# Fitting antibody loops to the charged helices of a DUF3077 protein

Charged and oily side chains sit close together on this patch of a Pseudomonas DUF3077 domain-containing protein. Its helices display glutamates and arginines beside an exposed phenylalanine, and a short loop offers an aspartate and some backbone. A binder has to cover the nonpolar parts without stranding polar groups that would otherwise bond to water.

The target sequence: MPLAPLDEQLRTTLHDASLNNQVACITLVSAAQKIDDEELCEALFRTVAILRSDAERLAALAREASRGRIRRKP

The starting antibody Fv: VH: QVQLKESGPDLVQPSQTLSLTCTVSGFSVSDYGMHWVRQPPGKGLEWVGTLKITGTAYYNSALKSRLSISRDTSKNQVFLKLSSLETEDTAMYYCTREGIPDFLNYEEDYWGQGTSVTVSS VL: DIQMTQTTSSLSASLGDRVTFSCRASQDVYNRLNWYQQKPDGTVKLLIFYAKDLQSGVPSRFSGSGSGTDYSLTIANLEQEDFATYFCQQDRSSRSTFGSGTKLEIK

This is the structural model for those sequences.
Amino acid sequence: MPLAPLDEQLRTTLHDASLNNQVACITLVSAAQKIDDEELCEALFRTVAILRSDAERLAALAREASRGRIRRKP
Amino acid sequence: QVQLKESGPDLVQPSQTLSLTCTVSGFSVSDYGMHWVRQPPGKGLEWVGTLKITGTAYYNSALKSRLSISRDTSKNQVFLKLSSLETEDTAMYYCTREGIPDFLNYEEDYWGQGTSVTVSS
Amino acid sequence: DIQMTQTTSSLSASLGDRVTFSCRASQDVYNRLNWYQQKPDGTVKLLIFYAKDLQSGVPSRFSGSGSGTDYSLTIANLEQEDFATYFCQQDRSSRSTFGSGTKLEIK
Repeated sequence: MPLAPLDEQLRTTLHDASLNNQVACITLVSAAQKIDDEELCEALFRTVAILRSDAERLAALAREASRGRIRRKP
Repeated sequence: QVQLKESGPDLVQPSQTLSLTCTVSGFSVSDYGMHWVRQPPGKGLEWVGTLKITGTAYYNSALKSRLSISRDTSKNQVFLKLSSLETEDTAMYYCTREGIPDFLNYEEDYWGQGTSVTVSS
Repeated sequence: DIQMTQTTSSLSASLGDRVTFSCRASQDVYNRLNWYQQKPDGTVKLLIFYAKDLQSGVPSRFSGSGSGTDYSLTIANLEQEDFATYFCQQDRSSRSTFGSGTKLEIK
């Protein structure tokens, strides 16, 4: 079902934010593998957990937008 | 193709030092974290230690006073030395390569087939 | 070090069954939780990484779930090649640790 232009923009913005968080996680994991600071590595992995959780929530909101459950006012 | 092969003595005496070599091909040991894992007969897997990409080693706290892990990047080898051997050190010893997570293409971890070490008088 | 507990040492099940393996960490591992299969010949294979992500080449009847300190591996529609021992492992820190394993025996 096609969305109005503003609702499609909302959907893609939520989807892209979700994907950007997932890409950031890959970078943070790579950084943690290349450093020796144990406390920093653990902090990086806690941050990855937060970003993966946010990515899941953003993806769920993007799905709700695609179903017309979230609308933008013109 | 990626291969890891553990080698060393199969029978050693208590109080001696165990020296194991992991020889790899298909990748450089300088590009991946490398692990040693052991399994006593009839028991579970026990992490022995990790050599990070940086060359820094991390050890199981129960073993660390007797343990050294290192590498020779020119020979593409990783080493394990465990001193003051006890009969409880009898196990299958595995060399492994750490995987790299990527949600599009995960690079696998790899395990050697293991080498059996018996510590007996 | 973070301790990984698999309280069940063995499970018995029939072909076609659904089985679930449990793993508990002594502290939050932030979903850095992996599941390995060890065949009777000693070969070890990664099945699940990051708690829920299926490794390439692993059949879809395998799945992972959980978060925080409590994690599970499920095999749906058990097949003969699934006779093996299953280990959980945390890699939250450079000081990785394994559970003691759960052996799956096919009746």

Heavy-chain residues carry the prefix H:, light-chain residues L:, and target residues none. Numbering runs sequentially along each chain rather than following an antibody scheme. All structures and effects here came from computed assessments of the interface, with nothing measured by experiment. Each variant was built on the best design so far, the incumbent, and compared with it.

## CDR-H2 and the light-chain loops

The first variant, H:T54I, came out behind in the prediction. The threonine in CDR-H2 had rested against K34 and D36 and formed a hydrogen bond with D36. Isoleucine keeps the branched shape but has no hydroxyl, which may have been the problem. The variant could not be placed reliably on the target, so its own contacts were unknown.

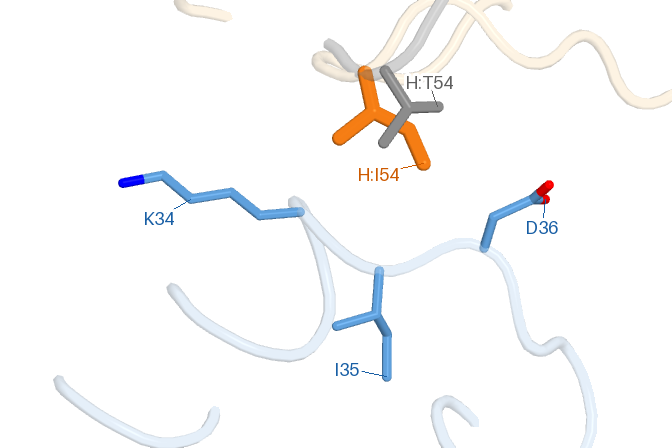
H:T54I beside K34, I35 and D36, with the old side chain in gray, the new one in orange and target residues in blue. Only one of the repeated predictions is pictured each time, with dashes for its possible hydrogen bonds; the text counts only contacts that most of the models share.

L:D53E left predicted affinity about where it was. Both acids formed a salt bridge with R52 from CDR-L2, but the longer glutamate also came near the like charge of E56. The extra reach offered no evident advantage, and the aspartate stayed.

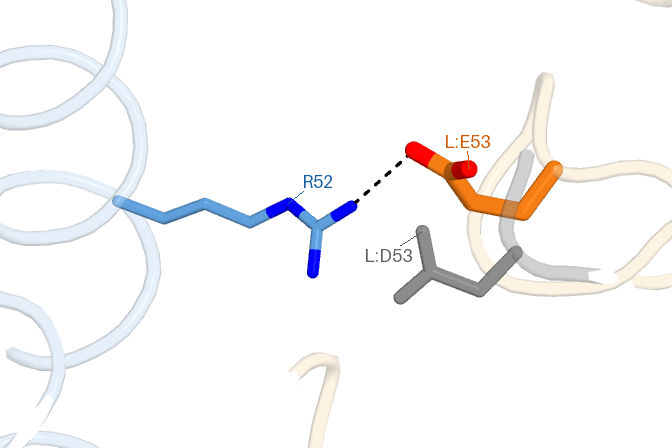
L:D53E shown with the target's R52.

With L:Y50V and L:S93K together, the modelled interface deteriorated. L:Y50 had lain against V48 and R52, while L:S93 in CDR-L3 had only grazed E42. A lysine near a glutamate sounds attractive, but no dependable binding geometry emerged, and the two edits could not be judged separately.

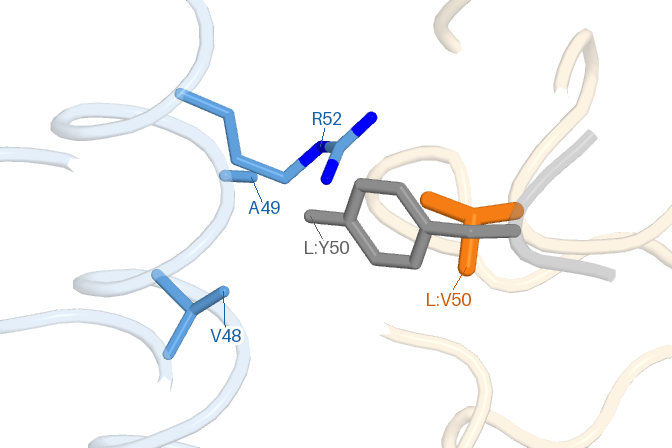
L:Y50V near V48, A49 and R52.

H:T56I was expected to hurt. Isoleucine still touched D36 but lost the threonine's hydrogen bond to it, and a new contact between H:F103 and C25 did not compensate. Together with H:T54I, this suggested that the aspartate was better served by hydroxyls than by hydrocarbon.

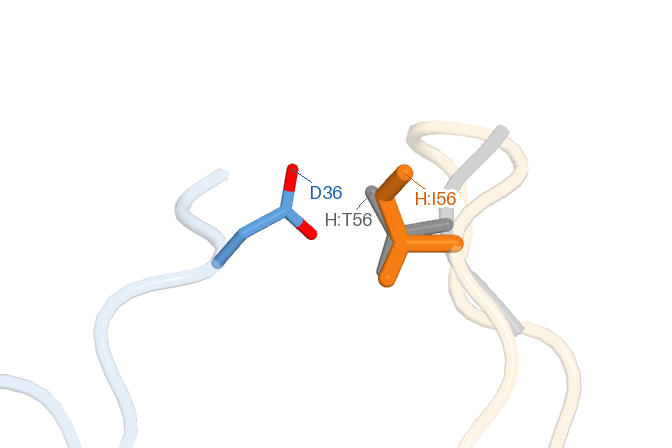
H:T56I next to D36.

A variant carrying H:Y58A and L:R32G was predicted to bind more weakly. The tyrosine had hydrogen-bonded to the D36 backbone and leaned on E38, and the CDR-L1 arginine had lain against F45. Both side chains were stripped away at once, and the resulting pose was too uncertain to show which loss mattered.

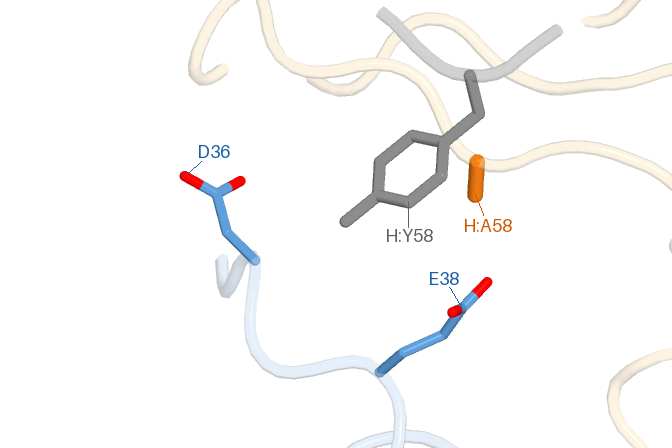
H:Y58A with D36 and E38.

## The light chain along the helix

L:Y50A, made alone, came out ahead in the prediction and became the incumbent. Alanine gave up the tyrosine's packing on V48 and R52, merely brushing the latter. Elsewhere, H:E98 settled against Q33, the H:G99 backbone hydrogen-bonded to Q33, and L:Y30 hydrogen-bonded to E42. H:F103 lost Q22, and L:R95 lost its salt bridge with E38.

One reading is that removing the ring let the whole Fv sit more comfortably. Valine had also been smaller than tyrosine, but it is bulkier than alanine and had arrived with a second edit.

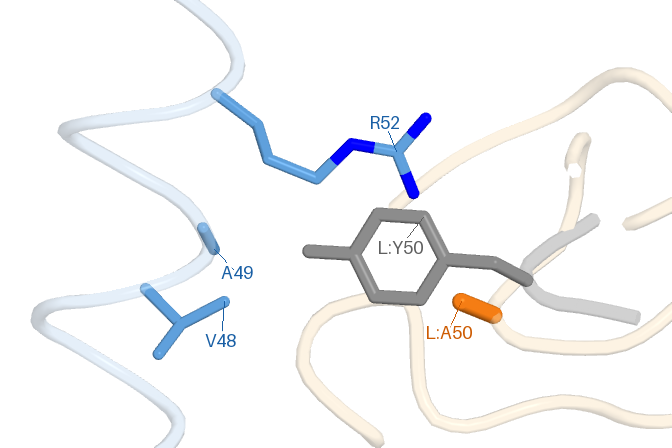
L:Y50A facing V48, A49 and R52.

Predicted affinity was far lower with L:R32L. Leucine kept the contact with F45 and added A49, which looked reasonable locally. However, the newly gained contacts with Q33 and the L:Y30 bond to E42 disappeared, and L:D53 approached the like charge of E56. The return of the H:F103 contact with Q22 and the L:R95 salt bridge did not make up for this. Arginine's long, flat-ended side chain can lie along an aromatic ring, and may have helped set the Fv's position.

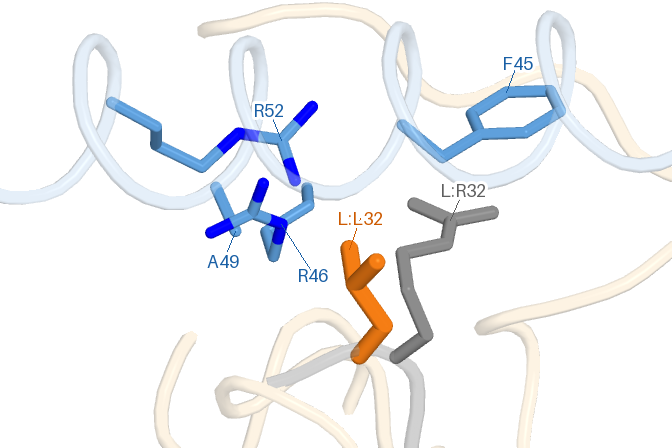
L:R32L with F45, R46, A49 and R52, the old binder laid onto the new pose.

The pair L:Y30M and L:A50P fell far behind in the prediction. The CDR-L1 tyrosine had spanned E42, F45 and R46 and hydrogen-bonded to E42, whereas methionine reached only R46. Proline, like alanine, hardly met R52. The lost ring was the visible change, though proline's constraint on the backbone could also have contributed.

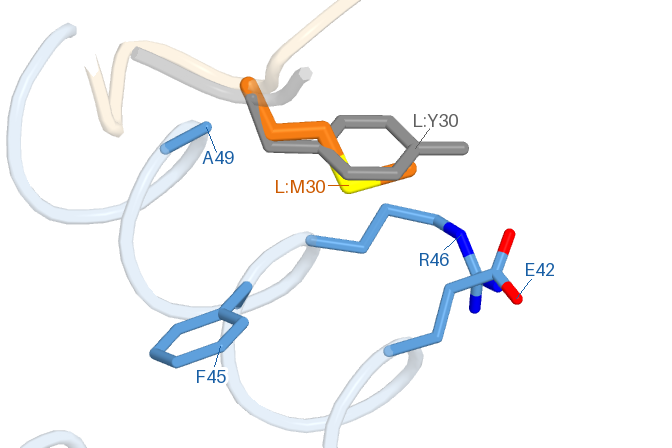
L:Y30M among E42, F45, R46 and A49.

## The third CDRs and the target's loop

H:F103M made no appreciable difference to the modelled interface. Phenylalanine in CDR-H3 had rested on I26, and methionine touched both I26 and V23. This nonpolar patch seemed to accept either a ring or a flexible chain, and the incumbent stood.

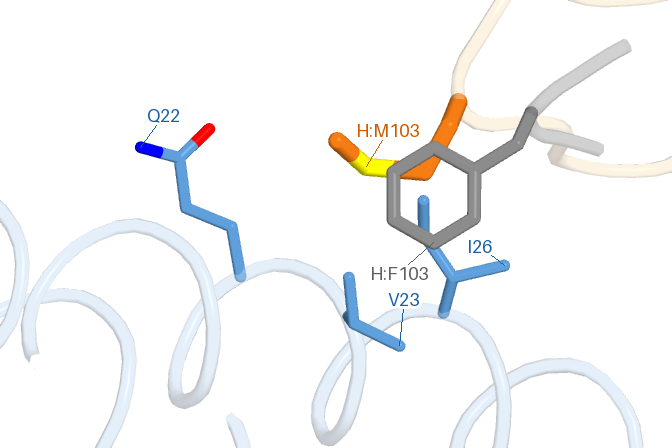
H:F103M alongside Q22, V23 and I26.

L:S94L was predicted to weaken binding. In CDR-L3, the serine's hydrogen bond to E38 gave way to simple packing. L:R95 regained its salt bridge with E38, but L:R92 came close to the positive R46. H:T54 also lost I35, H:Y58 lost E38, and L:Y30 lost its bond to E42. Leucine appeared to fit only by disturbing its neighbours.

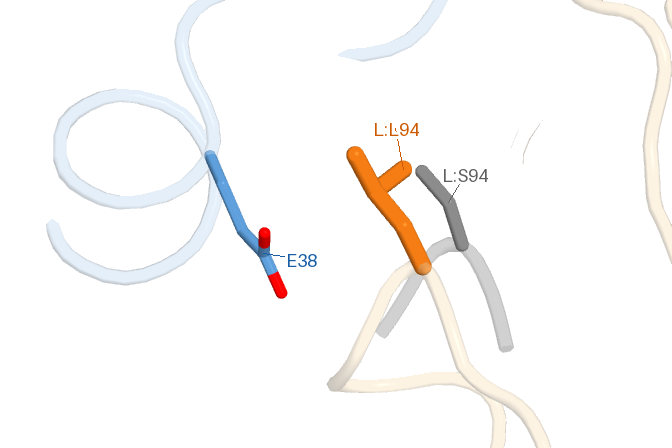
L:S94L beside E38.

H:K52I was expected to hurt badly. This CDR-H2 lysine had hydrogen-bonded to the backbone of A32 and I35, where a helix gives way to the loop. Backbone carbonyls at a helix end are natural partners for an ammonium group, and isoleucine has nothing to donate to them. That was a plausible cause, although the variant yielded no trustworthy pose.

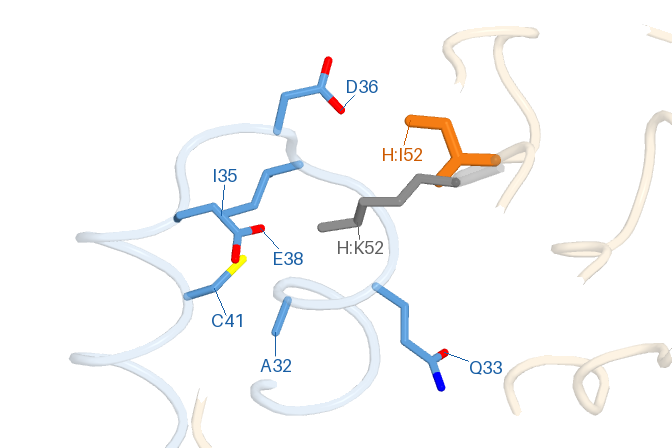
H:K52I with A32, Q33, I35, D36, E38 and C41, the variant laid onto the earlier design's pose.

With H:I100V and L:S94I, the modelled interface improved, and both edits entered the incumbent. The CDR-H3 residue only skimmed Q33 before and after. L:I94 replaced the serine's hydrogen bond with packing on E38, and the L:R95 salt bridge returned. H:T54 lost I35, and L:Y30 let go of E42.

Unlike leucine, isoleucine came without displacing H:Y58 from E38 or bringing L:R92 near R46. Branching close to the backbone may have suited the space, but neither edit was tried alone, so the credit remained shared.

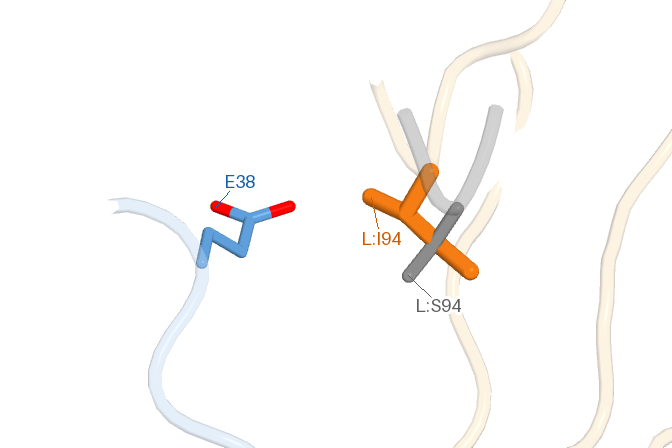
L:S94I next to E38.

Combining H:T54Y with H:Y58F made predicted affinity much lower. H:Y54 still met D36, now bonding through its own backbone. H:F58 kept E38 but, lacking a hydroxyl, lost the bond to the D36 backbone. The pose shifted, and H:K52 lost its hold on A32 and Q33. Added bulk, the missing hydroxyl or both could have unsettled this polar cluster.

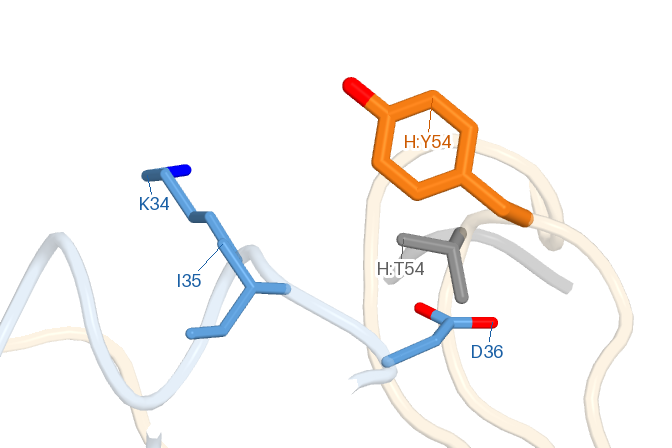
H:T54Y with K34, I35 and D36.

The H:I53G variant was predicted to bind far more weakly. Isoleucine had touched Q33 and K34 only lightly, glycine made no lasting contact, and L:Y30 slipped off F45. Such modest contacts hardly explained so large a drop. Glycine may have loosened CDR-H2 between its hydrogen-bonding neighbours.

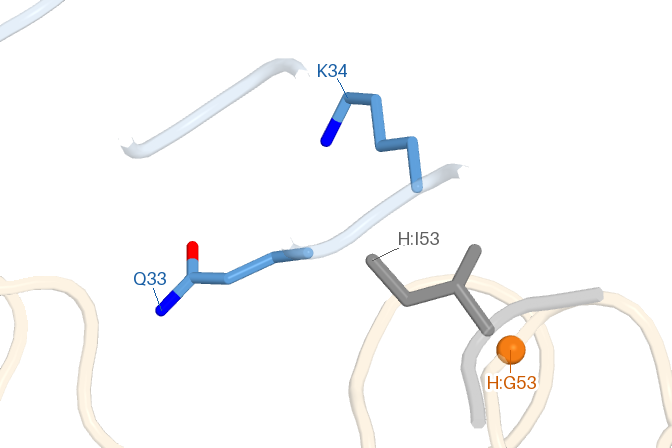
H:I53G near Q33 and K34.

## The surface from E38 to R46

The modelled interface deteriorated sharply with L:Y30Q. Tyrosine had covered F45 and R46, while glutamine retained only R46, just as methionine had. With this position now edited alone, the result suggested that a flexible chain was a poor substitute for a ring beside F45.

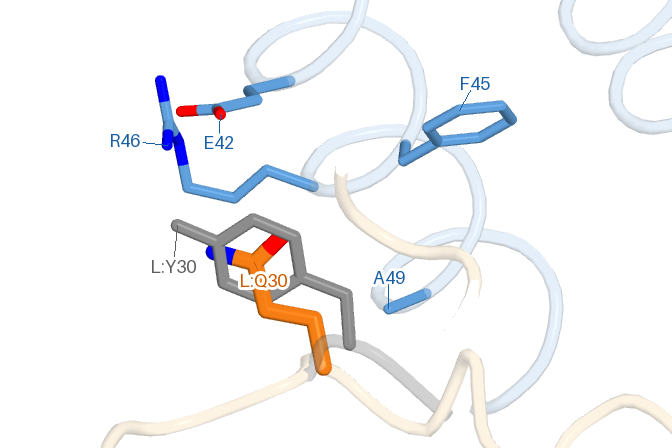
L:Y30Q facing E42, F45, R46 and A49.

L:I94V came out roughly level in the prediction and was not kept. Valine packed on E38 as isoleucine had, while H:Y58 gained a hydrogen bond to D36 and L:Y30 one to R46, with no net benefit. The tie fitted the idea that branching mattered more here than length.

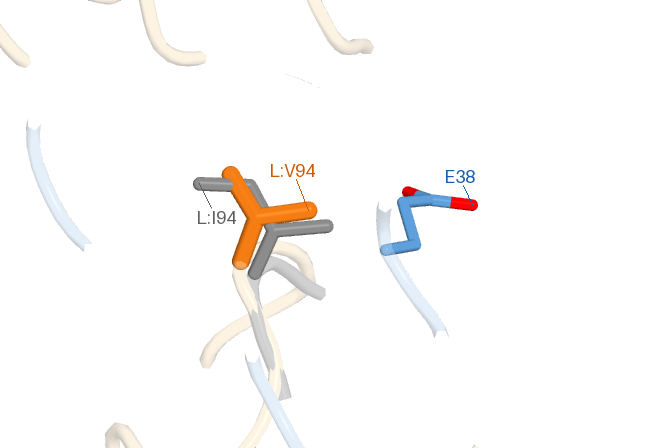
L:I94V shown with E38.

L:R92Y was predicted to bind more tightly and was carried forward. The CDR-L3 arginine had packed on E42 and formed a salt bridge with it. Tyrosine surrendered that bridge but spread across E42, F45 and R46 and hydrogen-bonded to R46, while L:Y30 lost its contact with F45. A neutral ring with a polar tip probably suited this mixed surface better than a positive charge so near R46.

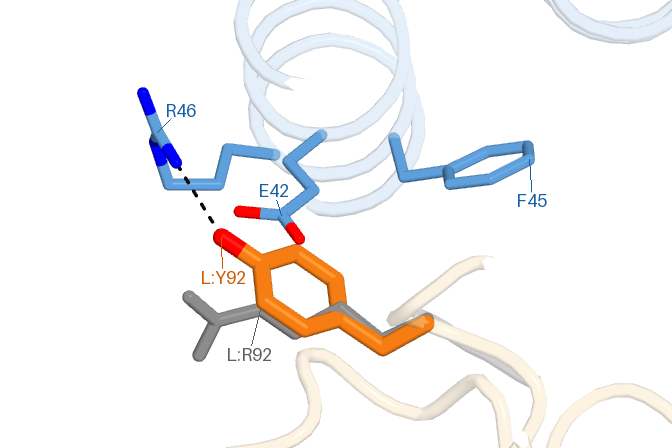
L:R92Y among E42, F45 and R46.

## The assembled interface

That variant was the best overall, carrying H:I100V, L:Y50A, L:R92Y and L:S94I. It came out far ahead of the starting Fv in the prediction, with a confidently modelled interface.

Its sequence: VH: QVQLKESGPDLVQPSQTLSLTCTVSGFSVSDYGMHWVRQPPGKGLEWVGTLKITGTAYYNSALKSRLSISRDTSKNQVFLKLSSLETEDTAMYYCTREGVPDFLNYEEDYWGQGTSVTVSS VL: DIQMTQTTSSLSASLGDRVTFSCRASQDVYNRLNWYQQKPDGTVKLLIFAAKDLQSGVPSRFSGSGSGTDYSLTIANLEQEDFATYFCQQDYSIRSTFGSGTKLEIK

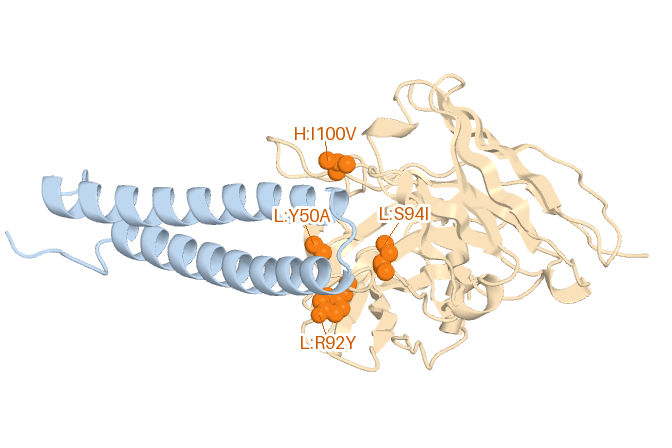
The whole final complex, with the target in pale blue, the binder in pale orange and side chains that differ from the start as orange spheres.

## What this target asks of a binder

Around the target's loop, the predictions favored hydrogen-bond donors: H:K52 for the backbone of A32 and I35, and the hydroxyls of H:T54 and H:T56 for D36. H:Y58 added a bond to the D36 backbone, though its role was never isolated, and H:I53 seemed to need its side chain. Nearby, H:E98 and H:G99 engaged Q33, and H:P101 covered I26 and V29.

Along F45 and R46, the predictions favored tyrosines at L:30 and L:92, arginine at L:32 and a small alanine at L:50. Isoleucine or valine at L:94 sat against E38, at least in the presence of H:V100. Salt bridges completed the modelled interface, pairing L:R95 with E38, L:D53 with R52 and L:K52 with E56.

The edits to avoid, by these predictions, were hydrocarbon in place of the CDR-H2 donors, glycine at H:53, flexible chains at L:30, and leucine at L:32 or L:94. Extra packing by one residue was a poor guide unless the contacts around it also held.